Editing a nanobody against CutA

The starting design is a 123-residue nanobody (VHH) modelled against the divalent-cation tolerance protein CutA from Pseudomonadota. Its CDR2 lies against a target helix, while its CDR3 follows the adjoining loop and reaches nearby strands. All structures and changes in binding described here are computed predictions, not measurements.

Target sequence: MNIELCLVLTTVANRDDAARLADALLTAHLAACVQCEAIESRYWWQGELCCDDEVRLVIKTARHLYAVVEALLLAQHPYNCPQIVCVNVDAVSTAYRDWAAGVLSAAADIG

Starting nanobody: QVQLVETGGGLVQAGGSLRLSCVASGGFDSITAMGWFRQAPGKERDFVAGIVISSGSAYYQDSVKGRFTISRDNAKNTVYLQMNSLKPEDTAVYYCKAKDPSLGGPKSEDAVWGRGTLVTVSS

Structure prediction before any mutation:
């Protein structure tokens, strides 16, 4: 089966939470890679313009694993309404896709 | 406000089974996910299993995978934890948790917790 890769995006308040979620995903073999990056978020809440420092996780995974990735994130994410967004990967280099598929397929029988 | 009540705890021999129930009073209308956590004596509260209410997708801690099954009955506003092949290390107070986006702002870390139910597994 050809793996369709996707990116799942979520954000947390600090690097400790980011590391915890990233390690949980990797240990569960639900991600091939998780990248963490410092961001600034600006958004409206209750009529106010908010500005927060956060950490974004970019989760490299497969589309067929999205539902379980979402379940892990909802179960372990500190926020009540976390951002959980899936972005399809339209094109990927062959070597990277094969590496990611190998990592994710090795975990395919953890059910 | 939504309240969670756990039932089904008790004393069981190693290798035995128990089924925990968590009933949400006020229904599932705003709840997006529910899960089970456990706290052994002298230890921190640890994640056990979680379920997405709309889809039924579930995630398990490695130490319980294959032995525990989380499920939902939306008609009864209830989430279950079926615990099979129990081990003495599973002894803990089991807490139900609900993730409810209607609580506070989007980054709120407030959650709805039950009061817990004790599971004791004797060797």
């Amino acid at each position: 089966m050809n793996i369709e890769l996707c990116l799942v995006l979520t954000t947390v308040a600090n690097r400790d939470d980011a590391a915890r979620l990233a390690d949980a995903l990797l240990t569960a073999h639900l991600a091939a890679c998780v990248q963490c990056e410092a961001i600034e978020s600006r958004y409206w809440w209750q009529g106010e313009l908010c500005c927060d420092d956060e950490v974004r996780l970019v989760i490299k995974t497969a589309r067929h694993l999205y539902a379980v990735v979402e379940a892990l994130l909802l179960a372990q994410h500190p926020y009540n309404c976390p951002q959980i967004v899936c972005v399809n990967v339209d094109a990927v280099s062959t070597a990277y896709r094969d590496w990611a598929a190998g990592v994710l397929s090795a975990a395919a029988d953890i059910g | 406000q939504v309240q969670l009540v756990e039932t089904g705890g008790g004393l069981v021999q190693a290798g035995g089974s128990l089924r925990l129930s968590c009933v949400a009073s006020g229904g599932f209308d705003s709840i997006t996910a529910m899960g089970w956590f456990r706290q052994a004596p002298g230890k921190e509260r640890d994640f056990v299993a979680g379920i997405v209410i709309s889809s039924g997708s579930a995630y398990y801690q490695d130490s319980v995978k294959g032995r525990f099954t989380i499920s939902r009955d939306n008609a009864k506003n209830t989430v279950y934890l079926q615990m099979n092949s129990l081990k003495p290390e599973d002894t803990a107070v089991y807490y139900c948790k609900a993730k409810d986006p209607s609580l506070g702002g989007p980054k709120s870390e407030d959650a709805v917790w039950g009061r817990g139910t004790l599971v004791t597994v004797s060797s």

Numbering runs sequentially along each chain, with no antibody scheme. Binder residues A33, F47, V52, S57 and Y59 cover the largely nonpolar helix face from A67 to Q76. In CDR3, K99 and several backbone groups hydrogen-bond to the target loop from H77 to C81, and K107 forms salt bridges with the target's D52 and E54. Each step edits the parent sequence, meaning the best design so far.

Step 1 combines V52M in CDR2 with D100L in CDR3. V52 rests against the target's A71 and L74, and D100 grazes its N80. Computed binding goes down sharply, and the variant has no reliable placement on the target. Methionine may be too long for the space beside the helix, but either edit could be responsible.

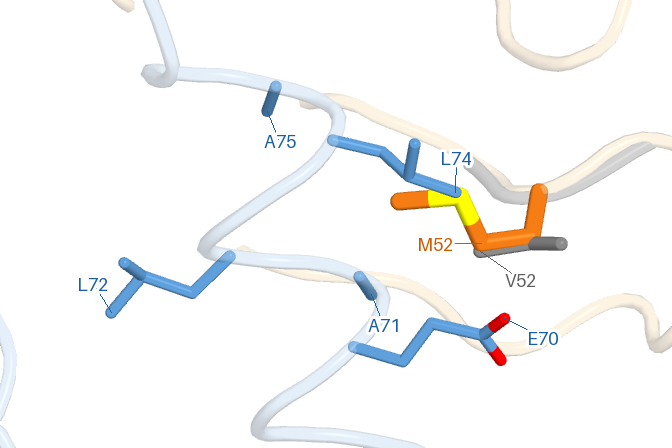
V52M, overlaid on the parent's pose near target A71 and L74, with the old side chain gray, the new one orange and target residues blue. The close-ups each come from a single predicted structure, whose polar contacts are dashed; the text counts only contacts that most of the models share.

Step 2 makes T32I in CDR1 and P101T in CDR3. T32 has no consistent contact, while P101 lies against target C81. Predicted affinity rises greatly, and both edits enter the parent sequence. I32 now brushes the target's L74 and N80, and T101 keeps the C81 contact. These small differences hardly explain the gain. Extra nonpolar surface or a less constrained CDR3 may help, though neither edit is tested alone.

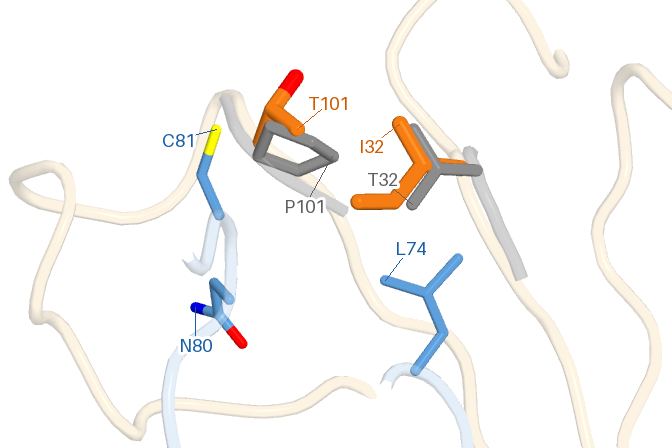
T32I and P101T beside target L74, N80 and C81.

Step 3 pairs K99I with L103Q, both in CDR3. K99 touches the target's L74 and N80 and hydrogen-bonds to its backbone at H77 and Y79, while the L103 backbone bonds to N80. The variant scores far below the parent sequence, and its position is uncertain. Isoleucine cannot donate lysine's side-chain hydrogen bonds, a plausible cause, although L103Q may contribute.

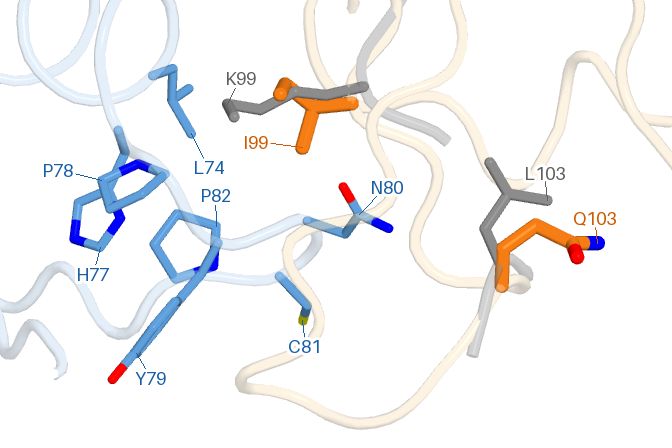
K99I and L103Q with target L74 and the loop from H77 to P82.

In step 4, the edits are V52I, at the contact with target A71 and L74, and L103P, where the binder backbone bonds to target N80. The result is a much poorer predicted binder with no dependable pose. Proline removes a backbone NH and restricts the loop, and isoleucine could crowd the helix, but their effects cannot be separated.

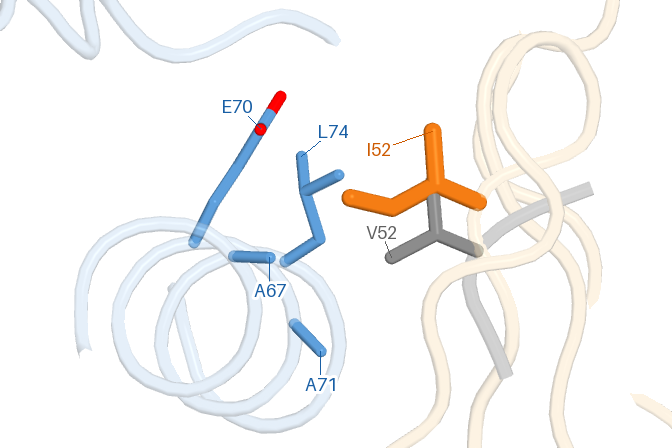
V52I among target A67, E70, A71 and L74.

Step 5 introduces I32M and D100T. Both old residues lightly touch target N80, and I32 also reaches L74. Predicted affinity falls steeply. M32 sits against target C81, T100 still grazes N80, and a backbone hydrogen bond to N80 is lost at binder L103 and gained at S108. This suggests that CDR3 settles less favorably.

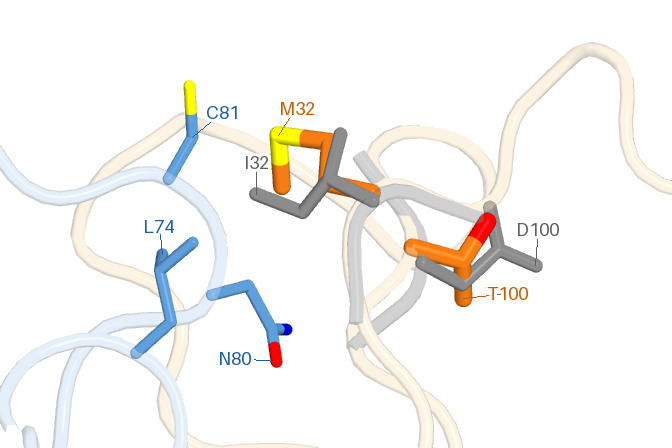
I32M and D100T near target L74, N80 and C81.

Step 6 changes neighbors in CDR3 with E109W and D110S. E109 rests on target P78, close to the similarly charged D17, and the D110 backbone bonds to target N80. Computed binding drops a long way, leaving no trustworthy arrangement to inspect. Any relief of charge repulsion is apparently outweighed, perhaps by tryptophan's bulk or by losing an aspartate that shapes the loop.

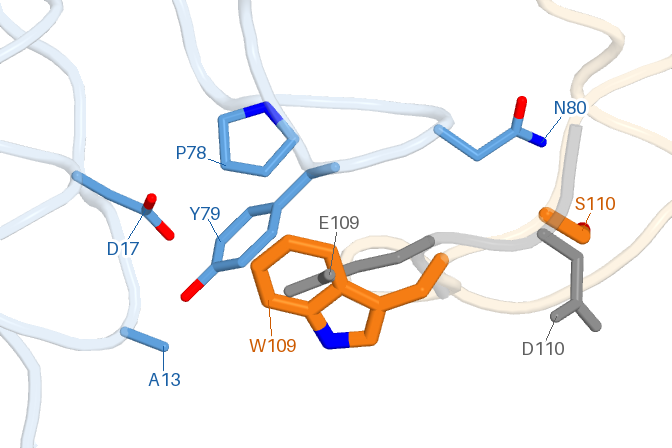
E109W and D110S with target D17, P78 and N80.

Step 7 is the single edit S108H, at a CDR3 residue whose backbone pairs with that of target N80. It scores below the parent sequence. The pairing survives and H108 adds another backbone hydrogen bond to N80, so the contacts do not explain the decline.

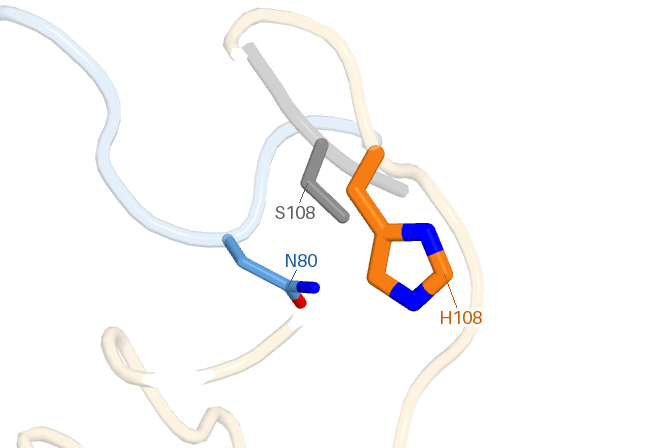
S108H beside target N80.

Step 8 makes G50F in CDR2, where glycine has no lasting contact with the target. Computed binding goes up, and F50 is carried forward. The new ring lies against the target's L74 and A75. It probably fills space that glycine leaves empty, shielding more of the nonpolar helix face from water.

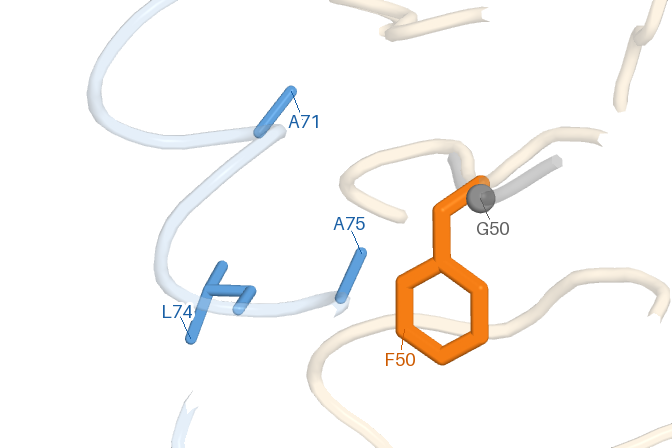
G50F next to target A71, L74 and A75.

Step 9 combines G104H and E109Q in CDR3. G104 skims target W45, and E109 sits on target P78 near D17. This variant is a poorer predicted binder. The W45 and P78 contacts persist and the like-charge pairing disappears, so the interface offers no clear cause. The loop may need glycine's flexibility, or glutamate may have a role beyond its contacts.

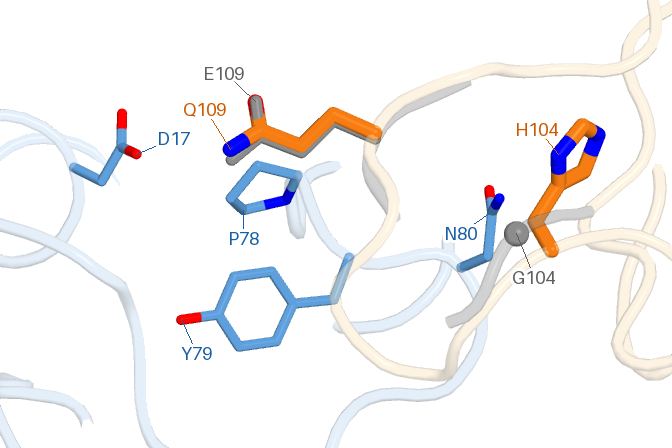
E109Q and G104H, with target D17, P78, Y79 and N80.

Step 10 applies S108H to the parent sequence that now carries F50, in which S108 still pairs with the backbone of target N80. Predicted affinity falls again. H108 has a backbone hydrogen bond to N80 but loses the backbone-to-backbone pairing, while binder P106 gains such a pairing with target C81 and leaves Y43. The contacts differ between the two histidine variants, so the shared cause may be a ring that fits this loop awkwardly.

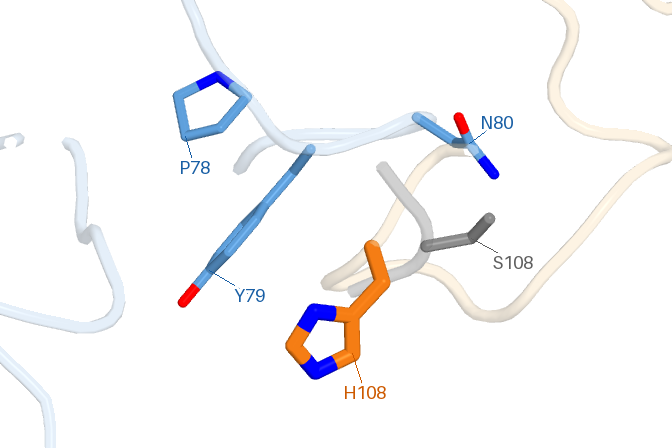
S108H alongside target P78, Y79 and N80.

Step 11 brings together F50E and D110Y. F50 covers the target's L74 and A75, and D110 bonds through its backbone to target N80. The variant scores far below the parent sequence and cannot be placed with confidence. A charge against the nonpolar helix is likely to be costly, though tyrosine could also disturb CDR3.

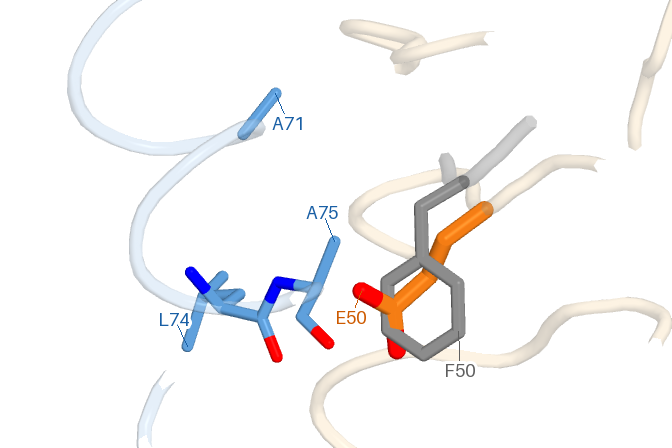
F50E near target A71, L74 and A75.

Step 12 makes S57L in CDR2, where serine touches target A67. Computed binding goes down by a large margin. Leucine keeps that contact, but elsewhere binder K99 stops packing against target N80. The larger side chain may shift the nanobody enough to loosen its fit along the loop.

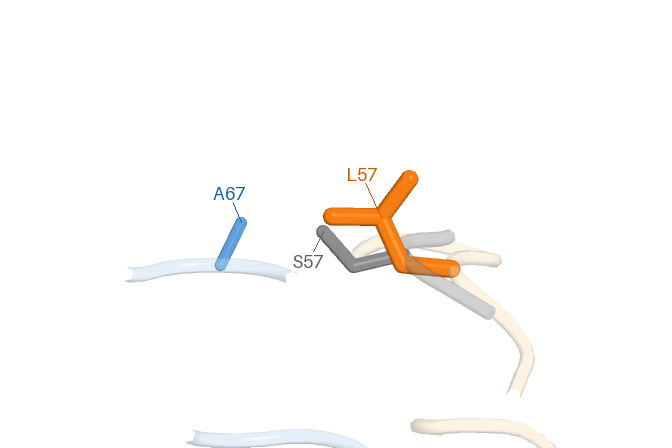
S57L beside target A67.

In step 13, A33V in CDR1 accompanies Y59W in CDR2. A33 meets target L74, and Y59 lies over target A71 and L72. The result is a far poorer predicted binder. Both new residues add contact with target A75, and CDR3 gains hydrogen bonds, but binder F47, F50 and S57 lose their contacts with A75, L74 and A67, respectively. The added bulk seems to displace existing packing along the helix.

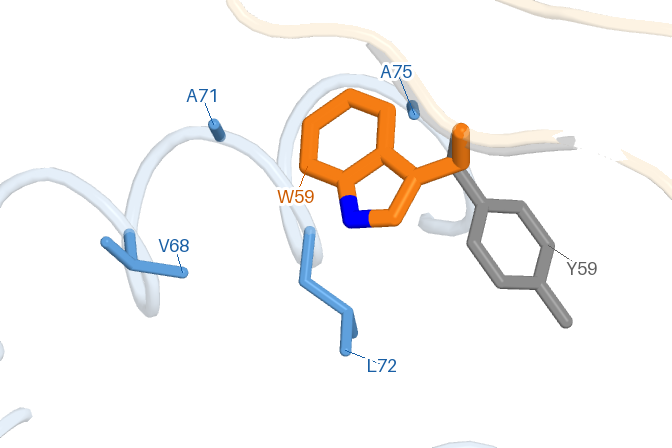
Y59W, with the parent overlaid on the new pose, near target V68, A71, L72 and A75.

Step 14 makes S108N at the backbone pairing with target N80. Predicted affinity is essentially unchanged, and the parent sequence keeps serine. Asparagine preserves the pairing and adds a side-chain hydrogen bond to N80, while binder V52 picks up target E70. The new bond may only repay the cost of removing water from its partners.

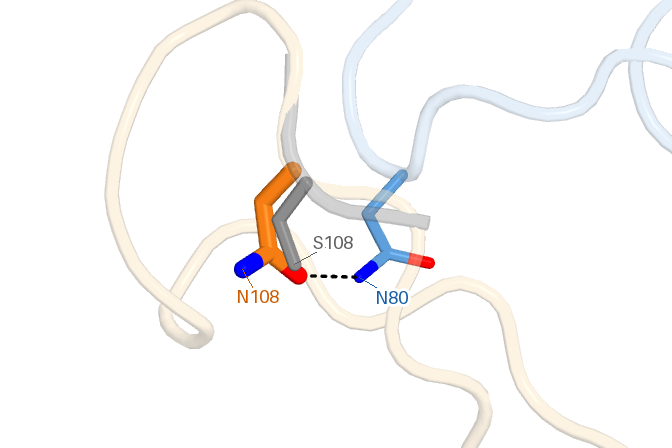
S108N next to target N80.

Step 15 pairs Y59M with E109L. Y59 contacts the target's A71 and L72, while E109 contacts its P78 near D17. Predicted affinity falls heavily. Both replacements retain the packing, with M59 also reaching target L30 and L109 target Y79, so lost contacts are not the explanation. Tyrosine's rigid ring or a polar residue at binder position 109 may matter more than extra nonpolar contact.

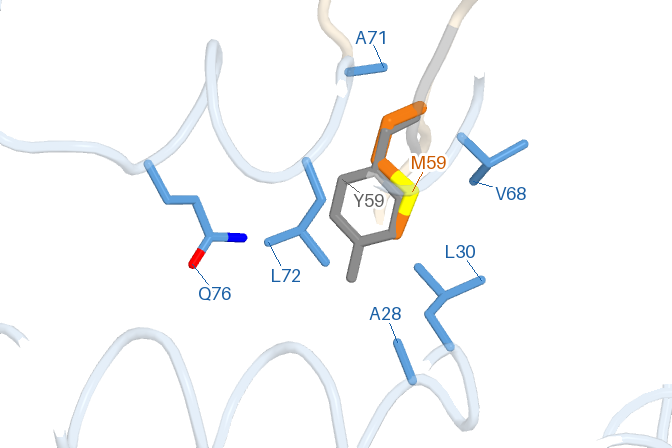
Y59M among target A28, L30, A71 and L72.

Step 16 changes the same tyrosine over target A71 and L72 on its own, with Y59H. The variant scores below the parent sequence. Histidine touches both residues, although binder P106 loses target Y43. A smaller, more polar ring probably covers this hydrophobic patch less well.

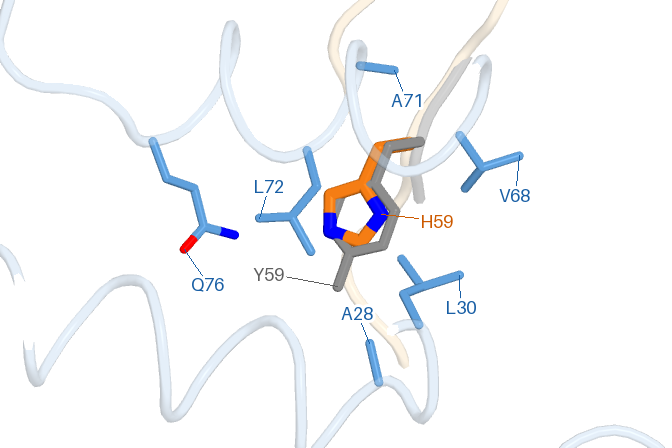
Y59H with target L30, A71, L72 and Q76.

Step 17 makes K107R in CDR3. In the parent sequence, K107 lies against the target's Y43, D52, E54 and Y79 and forms a salt bridge with D52. Computed binding stays about level, so lysine remains. Arginine bridges to both D52 and E54 and hydrogen-bonds to Y79 but gives up Y43, and binder V52 gains target E70. Either positive side chain appears to suit this acidic patch.

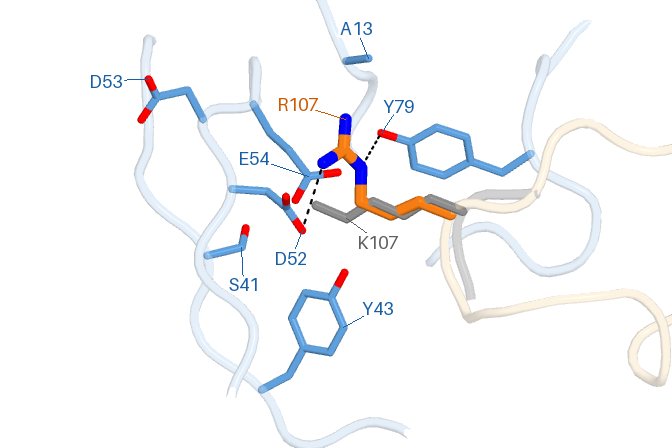
K107R among target Y43, D52, E54 and Y79.

The best design overall is the one from step 8, carrying T32I, G50F and P101T. It scores far above the starting design, and its interface is predicted with moderate confidence.

Final nanobody: QVQLVETGGGLVQAGGSLRLSCVASGGFDSIIAMGWFRQAPGKERDFVAFIVISSGSAYYQDSVKGRFTISRDNAKNTVYLQMNSLKPEDTAVYYCKAKDTSLGGPKSEDAVWGRGTLVTVSS

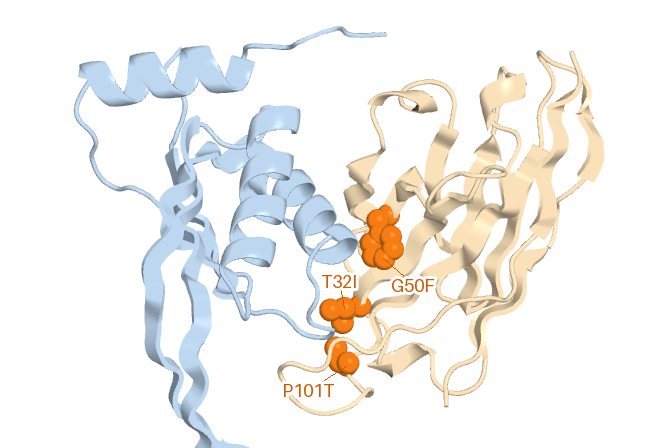
The final complex, with CutA pale blue, the nanobody pale orange and the side chains from T32I, G50F and P101T as orange spheres.

On the CutA helix around A71, L74 and A75, the predictions favor closely fitted nonpolar cover from binder A33, F47, F50, V52 and Y59. Phenylalanine at position 50 is the only gain traced to a single edit. Position 59 does best with tyrosine, and position 57 prefers serine to leucine. Enlarging residues that already touch the helix, or placing a charge at 50, is disfavored, although most of that evidence comes from paired edits.

Along the target loop from H77 to C81, the predictions favor keeping binder K99 as a hydrogen-bond donor, I32 and T101 as a pair, and the backbone bonds from positions 108 and 110 to target N80. Position 108 accepts serine or asparagine more readily than histidine, and 107 suits lysine or arginine facing target D52 and E54. Binder D100, L103, G104, E109 and D110 are best retained, since every variant that changes them scores lower, though none is edited alone. Extra contacts are not enough to raise predicted affinity, and the favored design fills open space while preserving the helix packing and the backbone bonds that hold CDR3 to the target loop.